The starting design is a nanobody of 124 residues, and the modelling finds no settled way for it to sit on its target, the glycine cleavage system H-like protein of Staphylococcus aureus. None of the binders here has been made or tested, so every structure and outcome is a prediction.

Here is the target: MKKLANYLWVEKVGDLYVFSMTPELQDDIGTVGYVEFVSPDEVKVDDEIVSIEASKTVIDVQTPLSGTIIERNTKAEEEPTILNSEKPEENWLFKLDDVDKEAFLALPEA

And here is the starting nanobody: QLQLVESGGGLVQAGGSLRLSCTASGRINIMGWFRQGPGKEREFVASIVGSGASTYYADSVKGRFTISRDNAKNTLYLQMNSLKSEDTAVYYCAKIYGFDLDNPPAVEGGYQVWGKGTRVTVSS

The two are predicted to dock like this:
């Protein structure tokens, strides 16, 4: 089951929640040129997770769910254009644990 | 909770200069200055990315105002030169969550944190 919130795909994979770029976000911001993860591990709804500078837009991506960040796609800080990829293994941003399942289920369906 | 406190406002003659400061209680990323003149709606003035490498200005202030930051002090600045009477306003610093590079008023959004403002009065 995949959800859509804050311009991101949100998907539960095992016990973790994975947040990824959407085609809409990719199209709206253009070619990604700079990426910097900016949050601590423990985050609350609407906290900024990553700053993205792209050819059309500068944006701070906010988490739609609270939780604990277990993994960040730090390769994007070295190779920013992977966030423009169609491949799920490239265009993901971060993974959360300790997420309220009902908050996830309340997000809009993709 | 992020708290923002502006300072540096005051009375200044037209053609003069003033420097505003905004001190944040914690780390700041994308930030901006906004203003609200008498009887007007709040409008965008300038914005700056977290690194400081990119800045953006409303057309009405471009060439006269300079936004800058000192990340070690969690402080945002607005240097205002060649002030005009129409610059009279309460100036607010704000946390903003993004802006379009092609359109000066692309300020949005939904989850902004605002300071209390500092008043600037430009007299003739």
């Amino acid at each position: 089951m995949k959800k859509l919130a804050n311009y991101l795909w949100v998907e539960k994979v095992g016990d973790l929640y994975v947040f990824s770029m959407t085609p809409e976000l990719q199209d709206d911001i253009g070619t990604v040129g700079y990426v910097e993860f900016v949050s601590p591990d423990e985050v609350k709804v609407d906290d900024e997770i990553v700053s993205i500078e792209a050819s059309k837009t500068v944006i701070d991506v906010q988490t739609p769910l609270s939780g604990t960040i277990i993994e960040r796609n730090t390769k994007a800080e070295e190779e920013p254009t992977i966030l423009n990829s169609e491949k799920p293994e490239e265009n993901w941003l971060f993974k959360l644990d300790d997420v309220d399942k009902e908050a996830f289920l309340a997000l809009p369906e993709a | 909770q992020l708290q923002l406190v502006e300072s540096g406002g005051g009375l200044v003659q037209a053609g003069g200069s003033l420097r505003l400061s905004c001190t944040a209680s914690g780390r700041i990323n994308i930030m901006g200055w906004f203003r609200q003149g008498p009887g007007k709606e709040r409008e965008f003035v300038a914005s700056i990315v977290g690194s400081g490498a990119s800045t953006y200005y409303a057309d009405s202030v471009k060439g006269r105002f300079t936004i800058s930051r000192d990340n070690a002090k969690n402080t945002l600045y607005l240097q205002m030169n060649s002030l005009k009477s129409e610059d009279t306003a309460v100036y607010y610093c704000a946390k903003i969550y993004g802006f379009d590079l092609d359109n000066p008023p692309a300020v949005e959004g939904g989850y902004q944190v605002w300071g209390k403002g500092t008043r600037v009065t430009v007299s003739s």

We number residues sequentially along each chain, without an antibody numbering scheme. Mutations are always in the binder, and each variant is built from and compared with the incumbent, the best design so far.

## Variant 1

We begin with R to V at position 27, N to D at 29 and D to Y at 102, and the variant ranks worse. Neither it nor the start has a reliable placement, so contacts cannot tell us why.

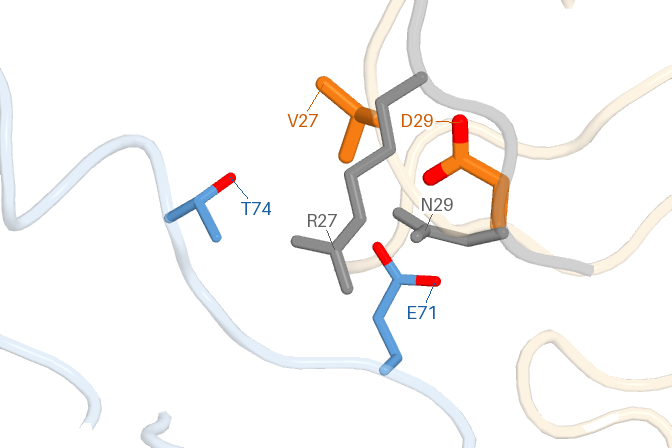
N to D at 29 and R to V at 27, with the old binder laid onto the new pose, old side chains in gray, new ones in orange and target residues E71 and T74 in blue. In every panel, a dashed line is a polar contact in that particular model; the text counts only contacts that most of the models share.

## Variant 2

With V to K at position 49, K to H at 95 and D to Y at 102, predicted affinity decreases. The pose is still uncertain, and we keep the starting design.

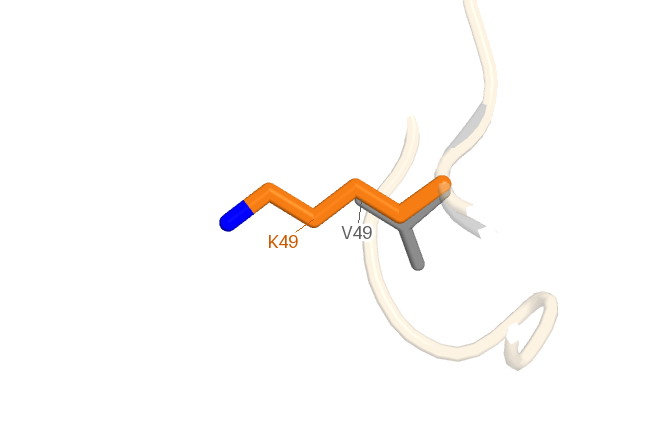
V to K at 49, with the old binder laid onto the new pose and no target residue near enough to draw.

## Variant 3

Changing Y to S at position 97, D to W at 100 and L to E at 101 is expected to hurt. All three lie in CDR3, the nanobody's long third binding loop, but we have no dependable contacts to interpret.

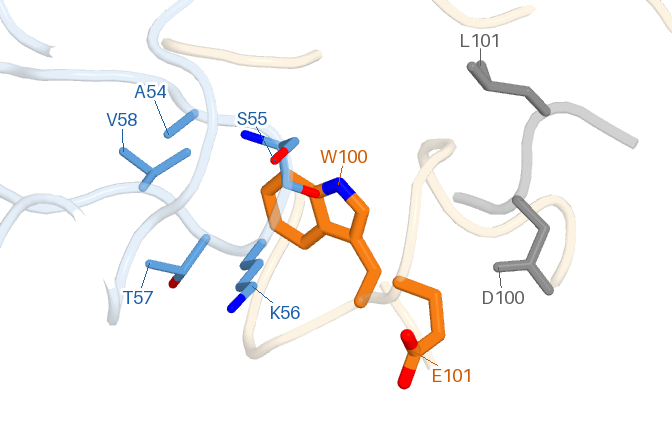
L to E at 101 and D to W at 100 beside target A54 to V58, with the old binder overlaid on the new pose.

## Variant 4

Next come R to T at position 27, F to L at 99 and D to E at 100. Predicted binding is weaker, and no clear interface emerges to explain it.

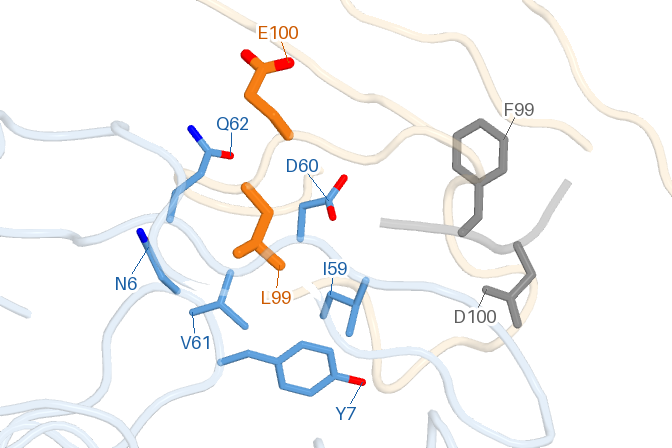
F to L at 99 and D to E at 100 with target Y7 and I59 to Q62, the old binder overlaid on the new pose.

## Variant 5

The combination of I to K at position 30, V to R at 49 and L to N at 101 ranks worse. Three hydrophobic side chains become charged or polar, though without a trustworthy pose we cannot call that the cause.

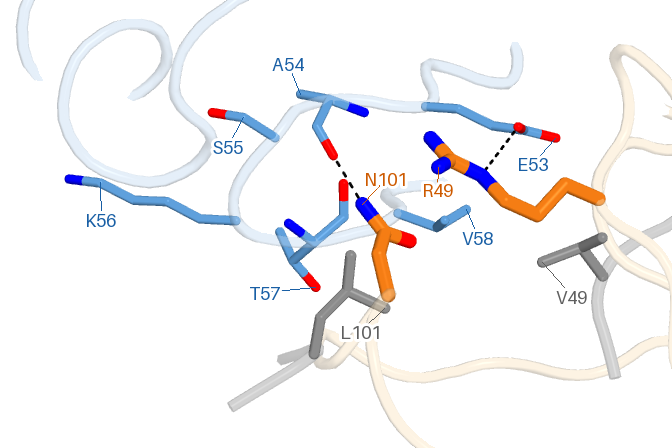
L to N at 101 and V to R at 49, with target E53 to V58.

## Variant 6

Predicted affinity decreases with S to Y at position 51, L to V at 101 and Y to T at 111. Where the binder sits remains unresolved.

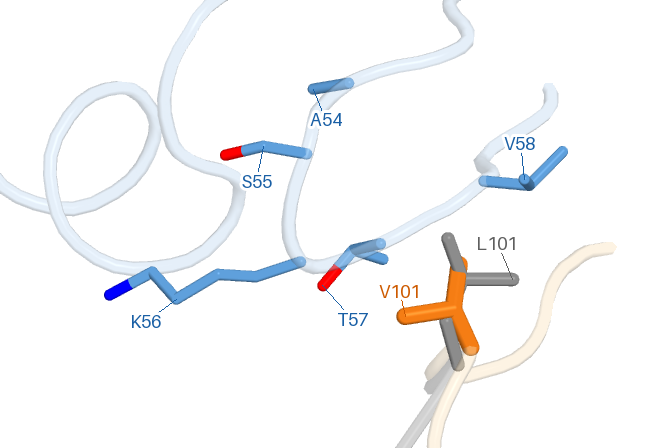
L to V at 101, beside target A54 to V58.

## Variant 7

Taken together, I to W at position 30, S to N at 51 and Y to M at 97 are expected to hurt. Again there are no reliable contacts to read, and the start remains the incumbent.

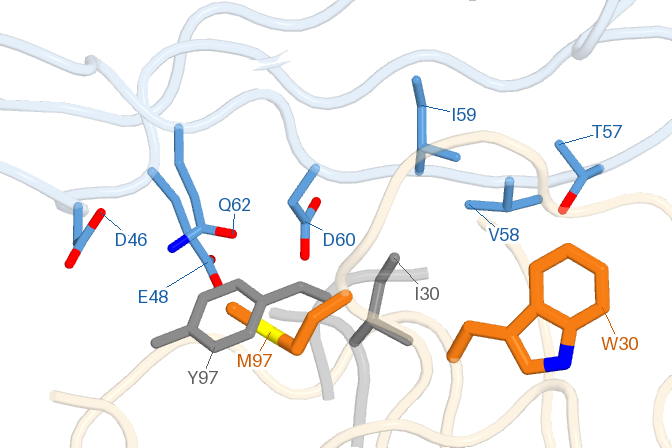
Y to M at 97 and I to W at 30, with target residues including E48, V58, D60 and Q62.

## Variant 8

With I to L at position 28, S to R at 54 and G to S at 109, the variant ranks better and becomes the incumbent.

We now have a credible pose. The backbone of binder Y97 hydrogen-bonds to that of target D60, and binder L101 does the same with target K56, laying CDR3 along a target strand and the loop before it. Binder S51 rests against target Y34 and hydrogen-bonds to E53.

The mutated residues themselves touch very little. L28 and S109 make no lasting contact, and R54 only grazes target E53 and V58. A positive charge near that glutamate may help, or the loops may settle differently, but the contacts do not single out a cause.

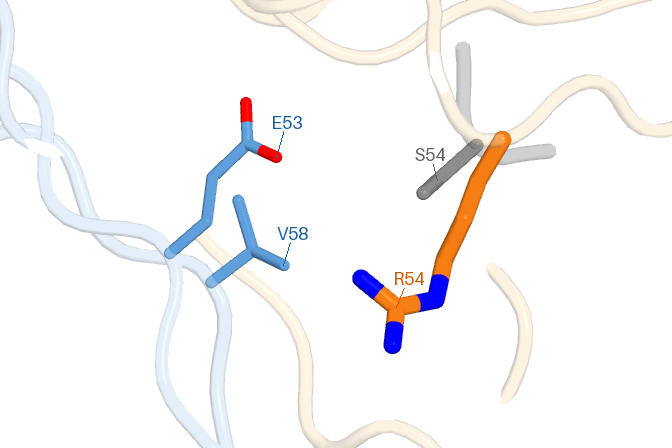
S to R at 54, with target E53 and V58.

## Variant 9

Now take S to R at position 51, Y to L at 97 and L to E at 101. Predicted binding is far weaker, and the pose becomes uncertain again. In the incumbent, Y97 lies against target E48 and Q62, L101 against target S55 and K56, and binder S51 against target Y34. Three contact points change at once, so we cannot divide the blame.

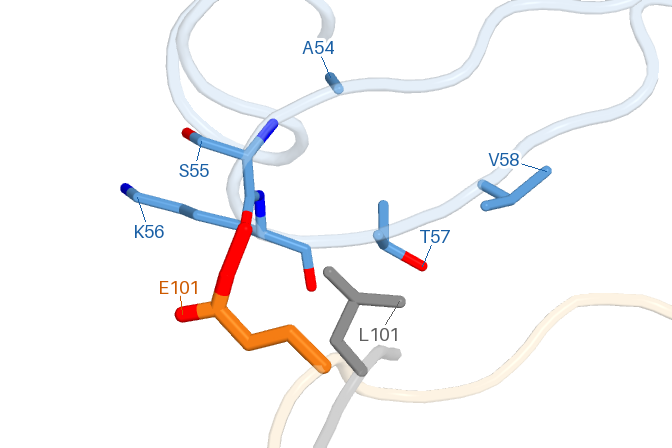
L to E at 101, beside target A54 to V58.

## Variant 10

Here we have S to R at position 51, R to N at 54 and G to R at 98. Predicted affinity increases greatly, and all three mutations carry forward.

Binder G98 only brushes target V58 and I59, whereas R98 reaches D28 on a target helix, packing against it and forming a salt bridge. R51 keeps the contact with target Y34 and the backbone hydrogen bond to E53, but loses serine's other hydrogen bond to E53. N54 has no steady partner.

Things also shift elsewhere. Binder R27 trades its salt bridge with target E36 for bridges with E48 and D60 and a hydrogen bond to the target's S51. Binder N29 loses its hydrogen bond to target E48, and binder V49 comes away from target E53. Better pairing of arginines with the target's acids plausibly explains the gain, though no single mutation is isolated.

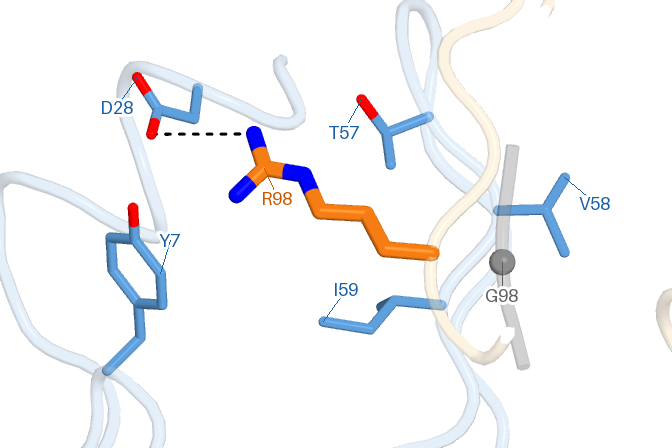
G to R at 98, with target Y7, D28 and T57 to I59.

## Variant 11

The variant with G to N at position 50, Y to K at 97 and D to W at 100 ranks far worse and has no dependable placement. In the incumbent, G50 just skims target E53 and V58, and D100 skims target K56 and T57. Larger residues may not fit there, and lysine may be a poor substitute for the tyrosine ring against target E48 and Q62, despite its complementary charge.

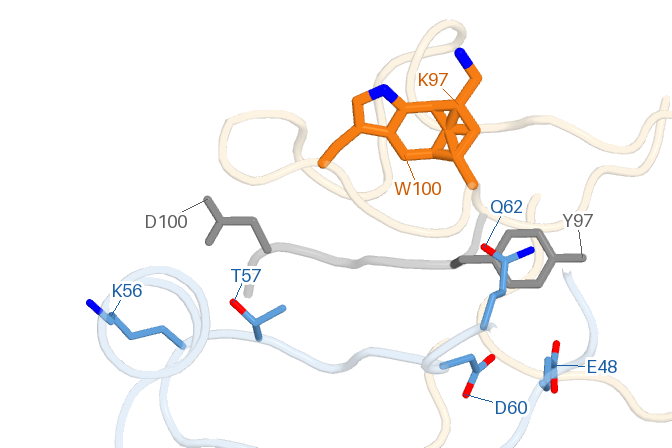
Y to K at 97 and D to W at 100, laid onto the incumbent's pose, with target E48, K56, T57, D60 and Q62.

## Variant 12

After N to R at position 54, R to M at 98 and G to T at 110, predicted binding is about the same, so the incumbent stays. Positions 54 and 110 make no stable target contact before or after. M98 gives up the salt bridge with target D28 and nestles against target Y7, T57 and I59. Packing by a flexible hydrophobic chain may therefore make up for the lost charge pair.

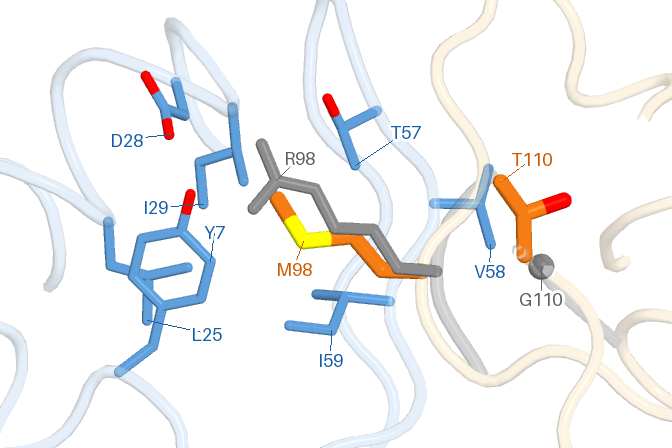
R to M at 98 and G to T at 110, with target residues including Y7, D28, T57 and I59.

## Variant 13

Mutating Y to L at position 97, R to L at 98 and L to P at 101 is expected to hurt badly. The pose is no longer well defined. Both the ring against target E48 and Q62 and the charge facing target D28 are gone. Proline also lacks an amide hydrogen and constrains the chain, which could upset the backbone pairing with target K56.

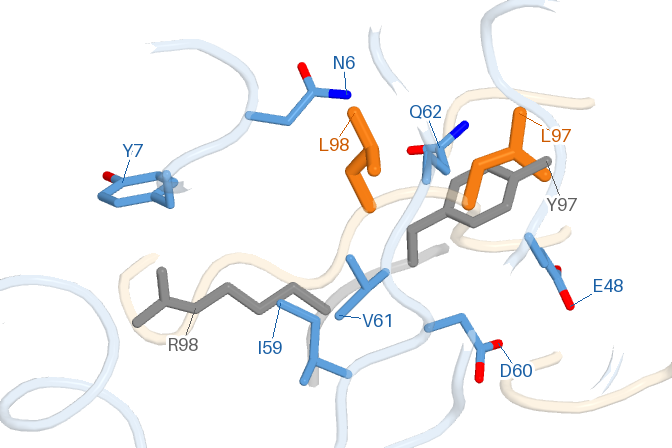
R to L at 98 and Y to L at 97, laid onto the incumbent's pose, with target residues including Y7, E48, D60 and Q62.

## Variant 14

For I to M at position 30, K to E at 95 and D to E at 102, predicted affinity decreases. M30 covers target V58, I59 and D60 just as isoleucine does, and E102 makes fuller contact with target K56. Binder N29 gains a hydrogen bond to target S51, while R98 loses its packing against target D28.

Look at position 95, though. Lysine forms salt bridges with target E48 and D60, and glutamate puts a negative charge beside those same acids. That repulsion is the likeliest explanation.

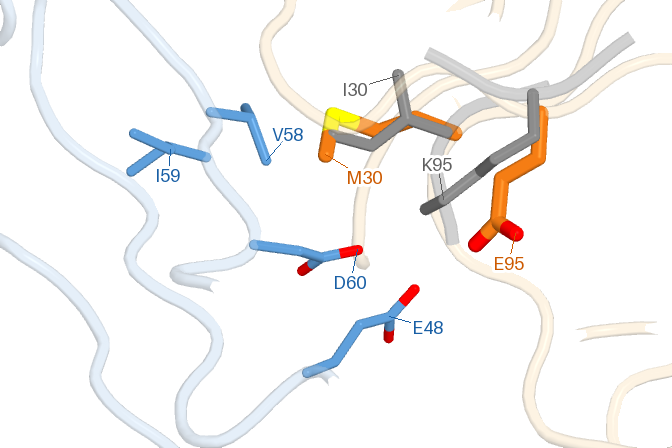
I to M at 30 and K to E at 95, with target E48 and V58 to D60.

## Variant 15

With R to H at position 51, K to S at 95 and R to Q at 98, predicted binding is much weaker. The binder loses its clear placement along with three positive charges, which in the incumbent sit by target E53, the E48 and D60 pair, and D28, respectively. This fits the idea that the acidic surface favors basic partners.

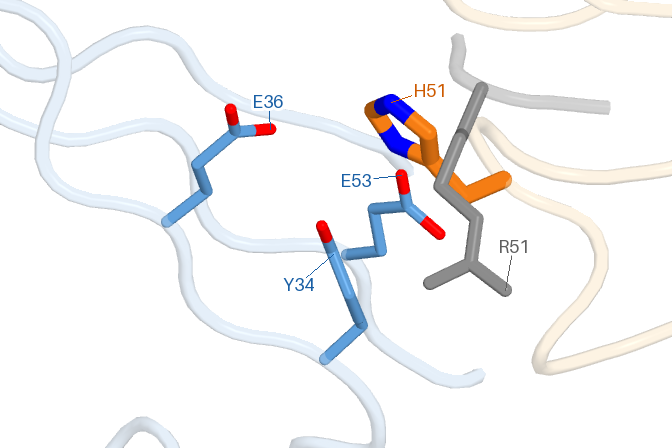
R to H at 51, with target Y34, E36 and E53.

## Variant 16

Combining Y to L at position 97, R to F at 98 and L to E at 101 gives a variant that ranks far worse. Its pose is unreliable, so we reason from the incumbent. Phenylalanine cannot form a salt bridge with target D28, leucine lacks tyrosine's flat ring, and glutamate probably replaces L101 poorly against target K56, T57 and V58.

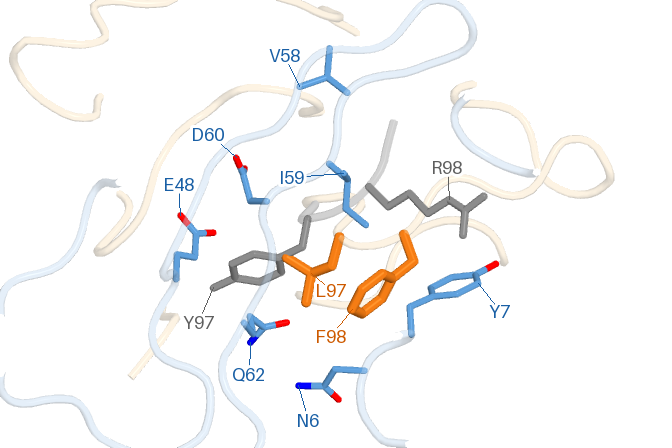
R to F at 98 and Y to L at 97, with target residues including Y7, E48, I59 and Q62.

## Variant 17

On changing R to W at position 27, Y to H at 97 and L to W at 101, predicted affinity decreases sharply.

Yet the pose holds, and new hydrogen bonds appear. H97 and W101 keep their predecessors' contacts, with H97 adding bonds to target E48 and Q62, and W101 to the backbone of target A54. Binder N29 and D100 gain bonds to target S51 and T57, respectively.

W27, however, retains only the packing against target V38, losing the salt bridges with E48 and D60 and the hydrogen bond to target S51. Binder I30 also slips off target I59 and D60. These losses seem to outweigh the added hydrogen bonds, which may do little more than replace bonds to water.

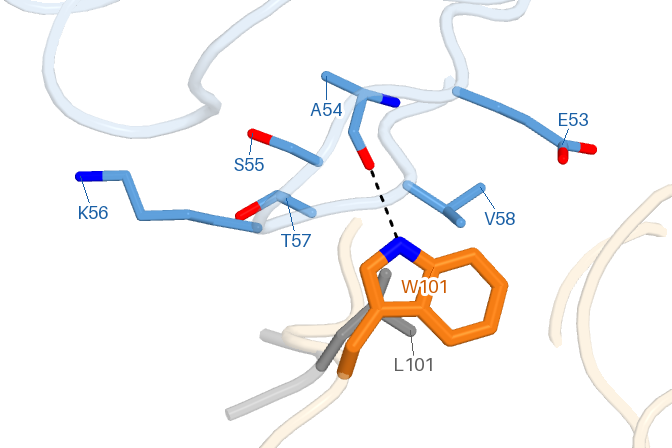
L to W at 101, with target E53 to V58.

## Variant 18

The set of G to E at position 50, R to I at 98 and D to G at 100 is expected to hurt greatly, and it leaves no convincing pose. Possibly E50 repels target E53, the bridge to target D28 is missed, or glycine loosens CDR3. We cannot separate these effects.

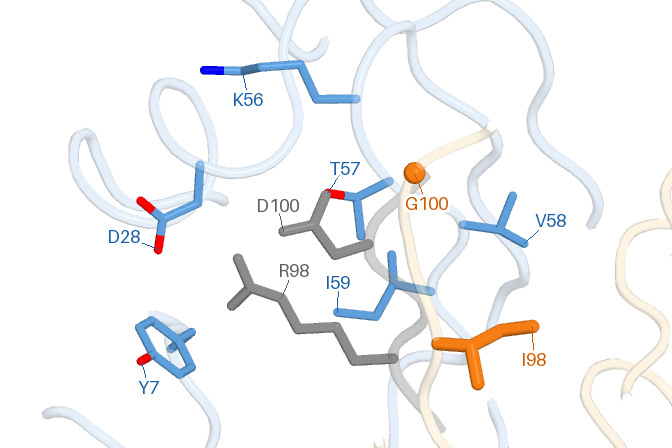
R to I at 98 and D to G at 100, laid onto the incumbent's pose, with target Y7, D28 and K56 to I59.

## What the predictions favor

The best design overall is variant 10, which ranks far better than the start and has a confidently modelled interface. It carries I to L at position 28, S to R at 51, S to N at 54, G to R at 98 and G to S at 109.

Its sequence is: QLQLVESGGGLVQAGGSLRLSCTASGRLNIMGWFRQGPGKEREFVASIVGRGANTYYADSVKGRFTISRDNAKNTLYLQMNSLKSEDTAVYYCAKIYRFDLDNPPAVESGYQVWGKGTRVTVSS

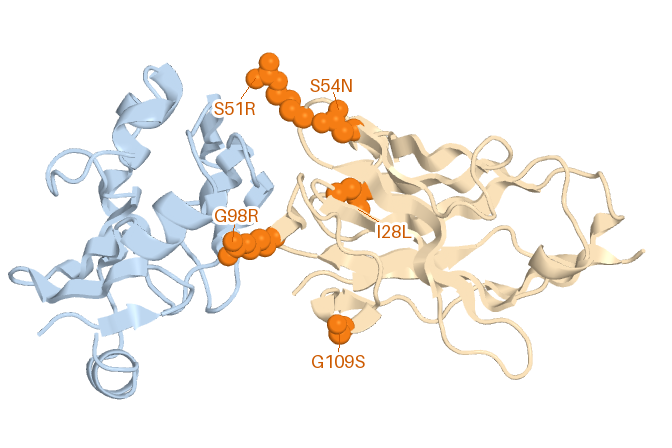
The whole final complex, with the target pale blue, the binder pale orange and the side chains that differ from the start as orange spheres.

So what does this target want? The predictions favor a CDR3 that pairs with the target's backbone, with binder Y97, F99 and L101 hydrogen-bonded to target D60, V58 and K56, respectively. Around that pairing they favor hydrophobic side chains at binder positions 30, 49 and 101, all touching target V58, and a tyrosine at 97 against target E48 and Q62.

They also favor well-placed positive charge. Binder R27 and K95 both bridge target E48 and D60, with the small polar N29 adding a hydrogen bond to that aspartate. Binder R51 lies against target Y34 and bonds to E53. Position 98 suits an arginine reaching target D28, although methionine packing nearby appears comparable.

Because the mutations always come in groups, the cautions are inferences. The predictions argue against an acid at 95, against removing the charge at 27 and against stripping several basic residues at once. They also argue for leaving Y97 and L101 alone, since every variant that replaces either ranks worse, even when it gains hydrogen bonds.